Mutations in a minibinder against ADP-ribosylation factor

Target, a eukaryotic ADP-ribosylation factor: MGLSFAKLFSRLFAKKEMRILMVGLDAAGKTTILYKLKLGEIVTTIPTIGFNVETVEYKNISFTVWDVGGQDKIRPLWRHYFQNTQGLIFVVDSNDRDRVVEARDELHRMLNEDELRDAVLLVFANKQDLPNAMNAAEITDKLGLHSLRQRHWYIQSTCATSGEGLYEGLDWLSNNIASKA

Starting minibinder: SERKWIKLIAAIIKLILAIFARHEIEKRKRNGELSDDEIEEFREIADEEAREAEAEIEEAMRELSQ

The two are predicted to dock like this:
Amino acid sequence: MGLSFAKLFSRLFAKKEMRILMVGLDAAGKTTILYKLKLGEIVTTIPTIGFNVETVEYKNISFTVWDVGGQDKIRPLWRHYFQNTQGLIFVVDSNDRDRVVEARDELHRMLNEDELRDAVLLVFANKQDLPNAMNAAEITDKLGLHSLRQRHWYIQSTCATSGEGLYEGLDWLSNNIASKA
Amino acid sequence: SERKWIKLIAAIIKLILAIFARHEIEKRKRNGELSDDEIEEFREIADEEAREAEAEIEEAMRELSQ
């Protein structure tokens, strides 16, 4: 009996190659250590270059996580991280009106790269529980999401204290990545 | 706070993996590639992993808001 999730995952994805890019997470430092998941060993393949970037590889699936920081040193390396990316998760702080302009500019620069042409976009509007937070409609407008005519995108509100909304957003992402296969 | 951040990232990755597994199970069901017993078993394994990940996310988010 004892079929573990790791064994199930290996049966389901043995020959599939998938890459999910997650950007905009609020990271405290440049030495983020990715936890080993119950799914097997973790392999870090991309060194941090003055920019807090971590890549977790499990079998044929890669997750690359970094902070949007306005560090120009990483932009020349975007093509390396963007190759074979099926989904982009963009996390924005709904309570930081000053950073939303920077986030918009960085998002549109990334989406203009040829390597992300086929990636679907999931935006997490995080910290929606804060009293002065921009709502999802305001974030949509300020990020210019309605101008993305050839991009499958979705915006999901999330609560900073509970993680509410994360499952709904990730469910959308999974459905839309699978439908493009 | 870096440790709290790392916990959140790991939990999110765990949830992503569980959701992808669930979608692949449903795809294989539609293609007739799984027996009824396999469908039931695989769904439960993926659903439990997702529930664990969601609980870990909630805990990590609370810790980050302190």

All structures and binding outcomes described here were computed, not measured.

1. W5E and M61F together made the binder far superior to the start by the score. In binder helix 1, W5 had lain against target L25, D26 and A27 and hydrogen-bonded to the D26 backbone; E5 touched only D26, despite their like charges. In helix 2, F61 covered the same target loop as methionine, A160 to G163. A rigid ring may have suited that loop, but neither mutation was tested alone. This design became the reference, the running best on which later mutations were made.

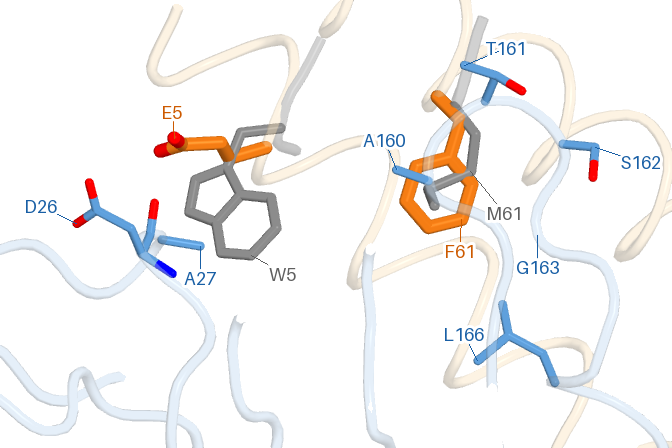
M61F and W5E near target D26, A27 and A160 to G163, with old side chains gray, new ones orange and target residues blue. Here and below, any dashes link polar atoms that lie close in one sampled model; the text counts only contacts that most of the models share.

2. With I13L, predicted affinity decreased sharply, and the reference stood. Binder I13, in helix 1, had rested on target F63, whereas the leucine variant could not be placed reliably. Since both residues are hydrophobic and equal in size, the site probably depended on isoleucine's shape.

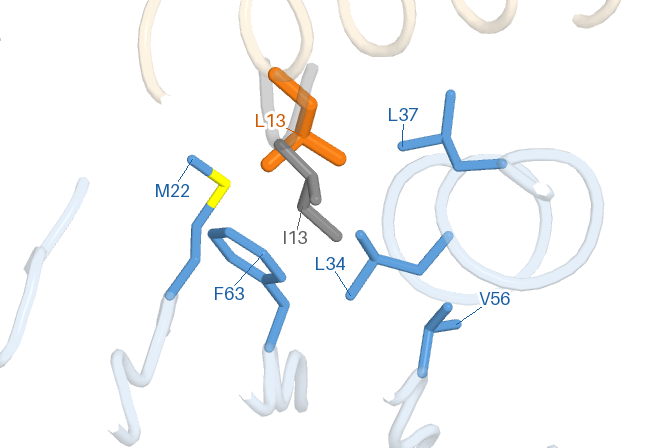
I13L among target M22, L34, L37, V56 and F63.

3. F20L improved the modelled interface and was carried forward. The helix 1 phenylalanine had reached target F13, M18, I20, I61 and S174; leucine kept only F13 and S174, while binder I19 also gained S174. The smaller side chain may have let the helix settle more comfortably, although the contacts alone did not explain the gain.

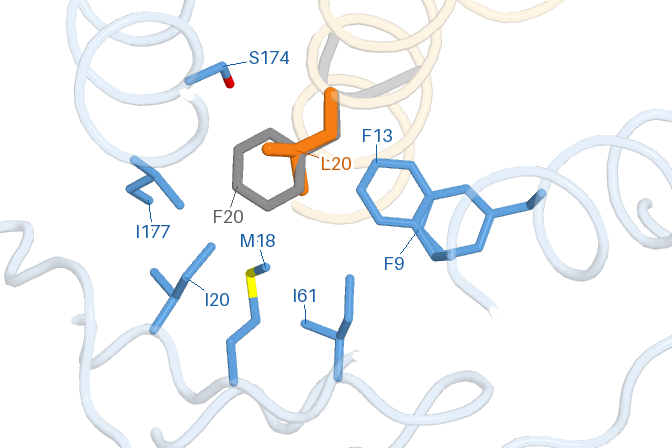
F20L beside target F13, M18, I20, I61 and S174.

4. L17P was predicted to be tolerated, with no clear change, and was not adopted. Proline retained leucine's contacts with target F5 and Y58 but exchanged F9 and F63 for K59 and I61. Proline usually disrupts helical hydrogen bonding, so this neutral result in the middle of helix 1 deserved caution.

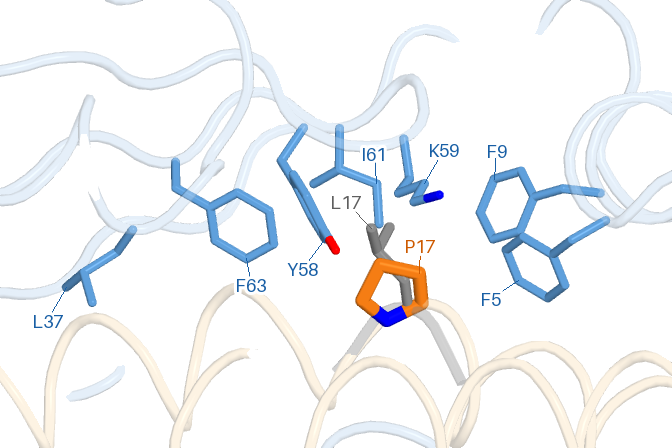
L17P with target F5, F9, Y58, K59, I61 and F63.

5. I25F had a strongly negative predicted effect and was discarded. Both side chains at this helix 1 position met target L12, but contacts shifted elsewhere: binder I9 lost target A27, and binder E49 lost target L39. The bulkier ring may have nudged the whole binder without finding a new partner itself.

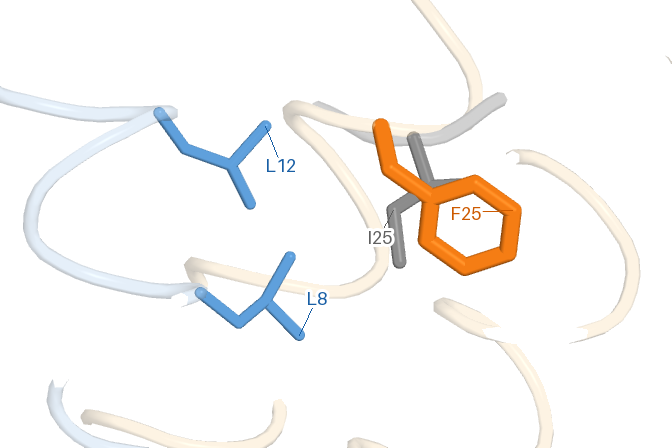
I25F next to target L8 and L12.

6. The design with I45W and E56W was far inferior by the score and was dropped. In helix 2, I45 had nestled against target L3, F5 and L8, while E56 had no consistent partner. The variant had no dependable docking position. Crowding of the target's N-terminal hydrophobic patch was plausible, but either tryptophan could have been responsible.

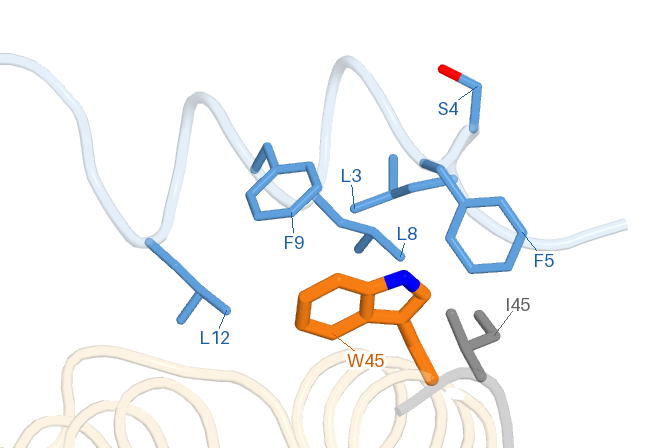
I45W facing target L3, F5, L8 and L12.

7. L20N with H23S was predicted to be severely damaging, so neither was kept. Binder L20 had touched target F13 and S174, and H23, a turn further along, had met target S174 and N175 while hydrogen-bonding to D171. Afterwards the binding mode was uncertain. Making one side chain polar and shortening the other may have removed both hydrophobic packing and a hydrogen bond.

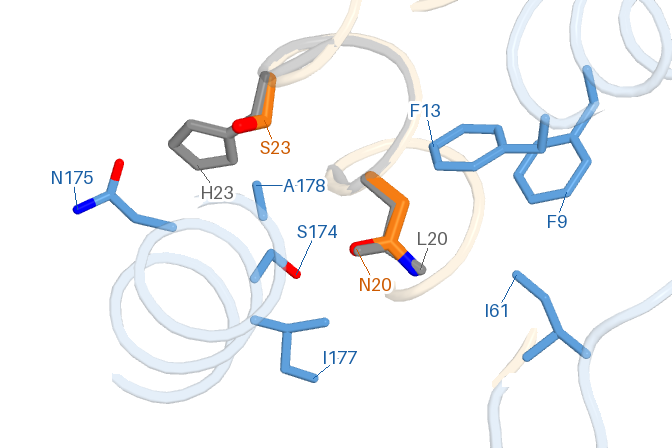
L20N and H23S, superimposed on the reference pose, near target F13, S174 and N175.

8. After I25E and E41P, the modelled interface deteriorated greatly, leaving the reference unchanged. Binder I25 had covered target L12, and E41 had only grazed target L3; the variant gave no convincing complex. A charge against leucine, a proline within helix 2, or both could have caused this.

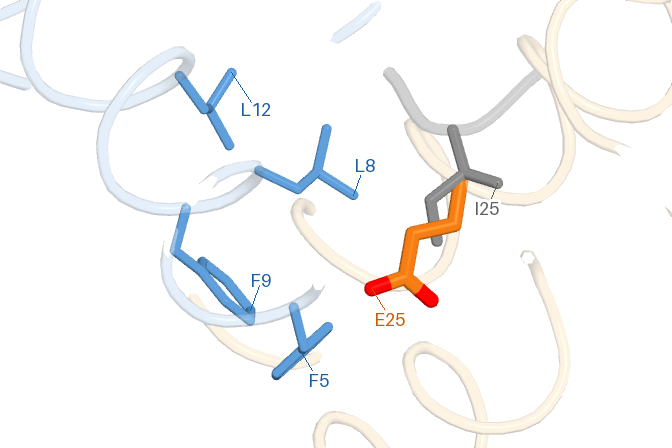
I25E near target F5, L8, F9 and L12.

9. E5W plus A10V decreased predicted affinity and was set aside. In helix 1, E5 had been touching target A27, but the restored tryptophan found no stable partner. Binder position 10 switched from target Y35 to L37 on becoming valine, and binder I9 lost target A27. Extra bulk may have displaced this end of the helix, though the two effects were not separated.

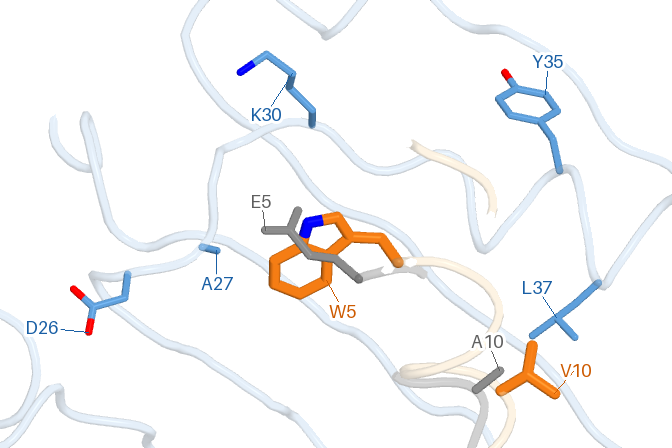
A10V and E5W with target D26, A27, Y35 and L37.

10. The predicted effect of L20I and F42H was strongly negative, and the reference remained. Binder I20 kept leucine's partners, target F13 and S174. In helix 2, H42 held target L8 but lost phenylalanine's contact with L3. A salt bridge from binder E38 to target R11 also vanished, as did a hydrogen bond from binder R22 to target Y167. The more polar histidine may have suited the leucines poorly, but altered branching at position 20 could also have mattered.

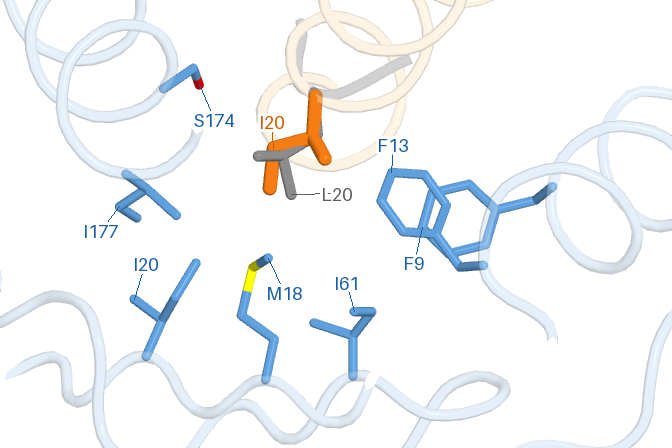
L20I among target F9, F13, S174 and I177.

11. E5K and S65L gave a design that was inferior by the score and was not retained. Binder K5 left target A27 for a salt bridge with D26, while L65, at the end of helix 2, settled against target T161, which serine had scarcely reached. Both looked attractive locally, but binder I9 and I12 lost target L25 and M22, respectively. Those losses may have outweighed the new contacts.

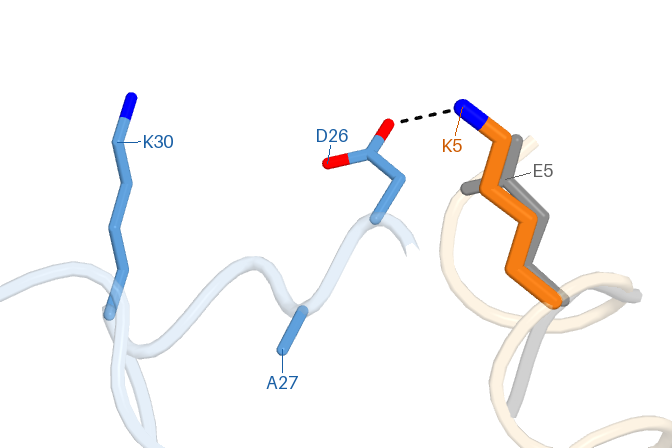
E5K beside target D26, A27 and K30.

12. E5D combined with I25E decreased predicted affinity drastically, and both were rejected. The original binder residues had contacted target A27 and L12, respectively; the variant could not be docked with confidence. Both designs containing I25E behaved this way, suggesting that target L12 needed a nonpolar partner, although that mutation was never isolated.

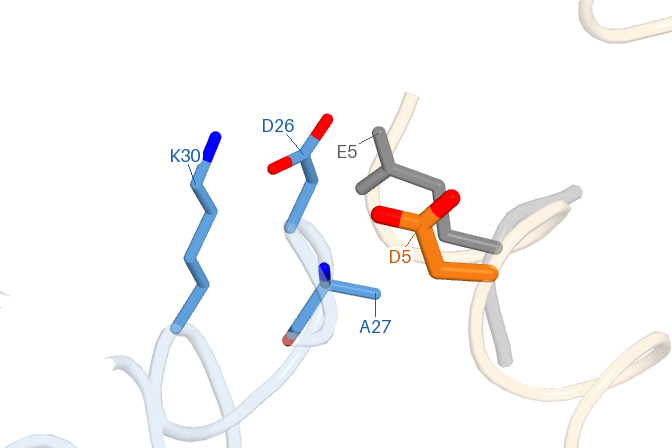
E5D, overlaid on the reference pose, with target D26, A27 and K30.

13. F61Y and S65T had an essentially neutral predicted effect and were not carried forward. Binder Y61 still covered target A160 to G163 but lost L166, while T65 made firmer contact with target T161 than serine had. The loop appeared to accept either aromatic ring, unless opposing effects of the two mutations cancelled.

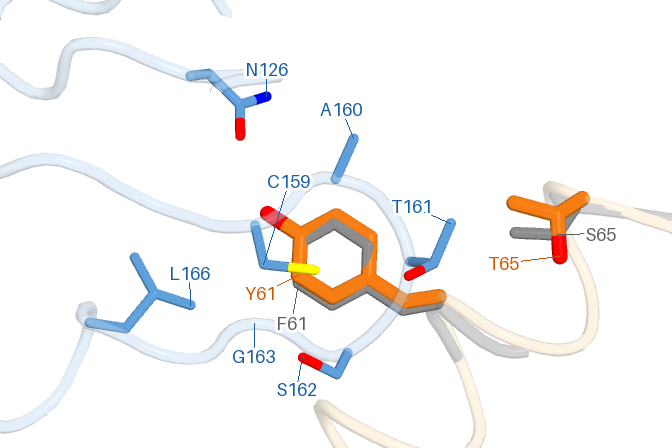
F61Y and S65T along target A160 to G163 and L166.

14. K14R with I19L was predicted to be advantageous, and this design became the reference. In helix 1, K14 had only brushed target L37 and K38, whereas arginine lay against K38 and L39 despite the like charge. Binder L19 kept target Y167, L170 and D171 but released S174. Nearby, binder L20 gained target I177, and binder H23 gained a hydrogen bond to target N175. A closer fit along that target helix may have helped, but the credit belonged to the pair.

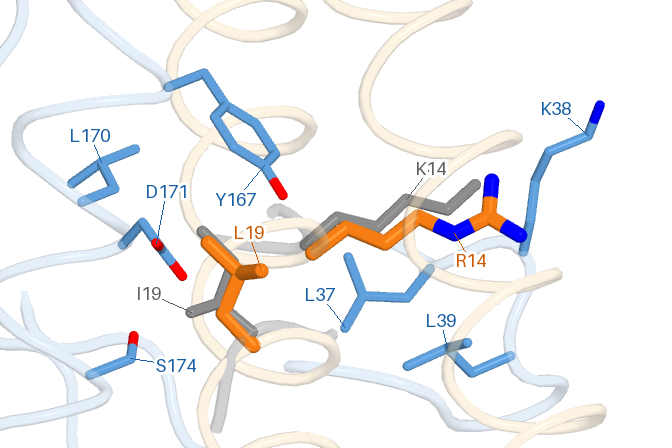
I19L and K14R with target K38, L39, Y167, L170 and D171.

15. E24W and K27I left predicted affinity about the same and were not adopted. Late in helix 1, W24 added target F9 and A178 to glutamate's partners, L12 and F13. Binder I27 touched target A178 but gave up lysine's hydrogen bonds to the A178 and A181 backbone, and binder L20 lost target F13. The added hydrophobic packing may simply have balanced these losses.

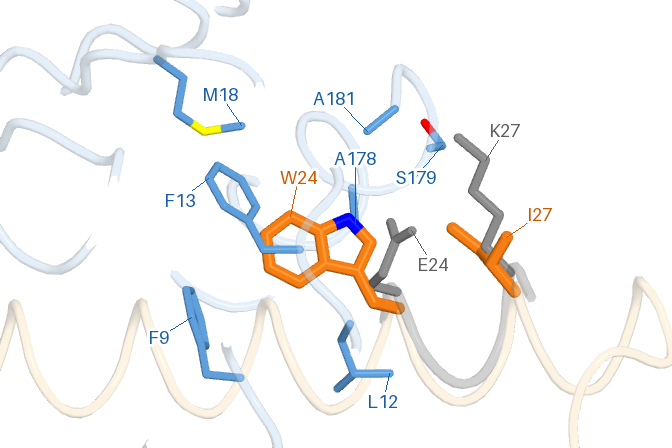
E24W and K27I near target F9, L12, F13, A178 and A181.

The best overall was design 14, which carried W5E, K14R, I19L, F20L and M61F. It was far superior to the start by the score, with a confidently predicted interface.

Final sequence: SERKEIKLIAAIIRLILALLARHEIEKRKRNGELSDDEIEEFREIADEEAREAEAEIEEAFRELSQ

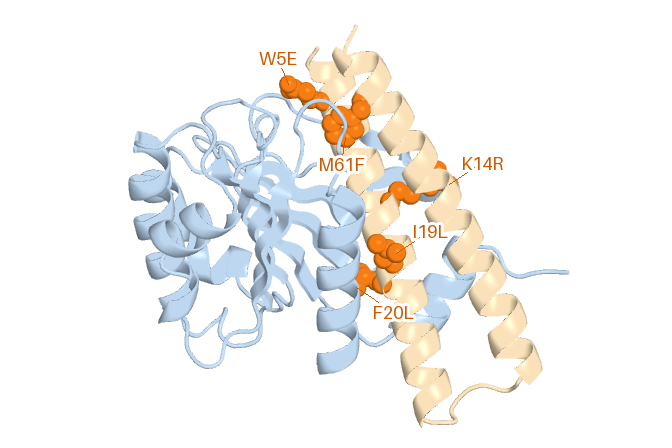
The whole final complex, with the target pale blue, the binder pale orange and side chains that differ from the start as orange spheres.

For this target, the predictions favored a largely aliphatic face on binder helix 1: isoleucine at 13 against target V56 and F63, leucine at 20 against target F13 and I177, and isoleucine at 25 against target L12. Binder I16 and L19 extended that face over target L170, with L19 favored alongside R14. Polar side chains supported it, with binder R22 hydrogen-bonding to target Y167 and binder H23 to target D171 and N175. On helix 2, the favored designs kept hydrophobic F42 and I45 against target L3 and L8, and an aromatic residue at 61 over the target loop around T161. They also kept glutamate at binder position 5, though it was never tested alone.

The predictions argued against changing the branching at binder position 13 or placing phenylalanine at 20 or 25. Less certainly, because the mutations came in pairs, they disfavored polar residues at 20, 25 and 42, a short side chain at 23, and extra bulk at 10 or 45. A new contact or salt bridge did not by itself ensure higher predicted affinity.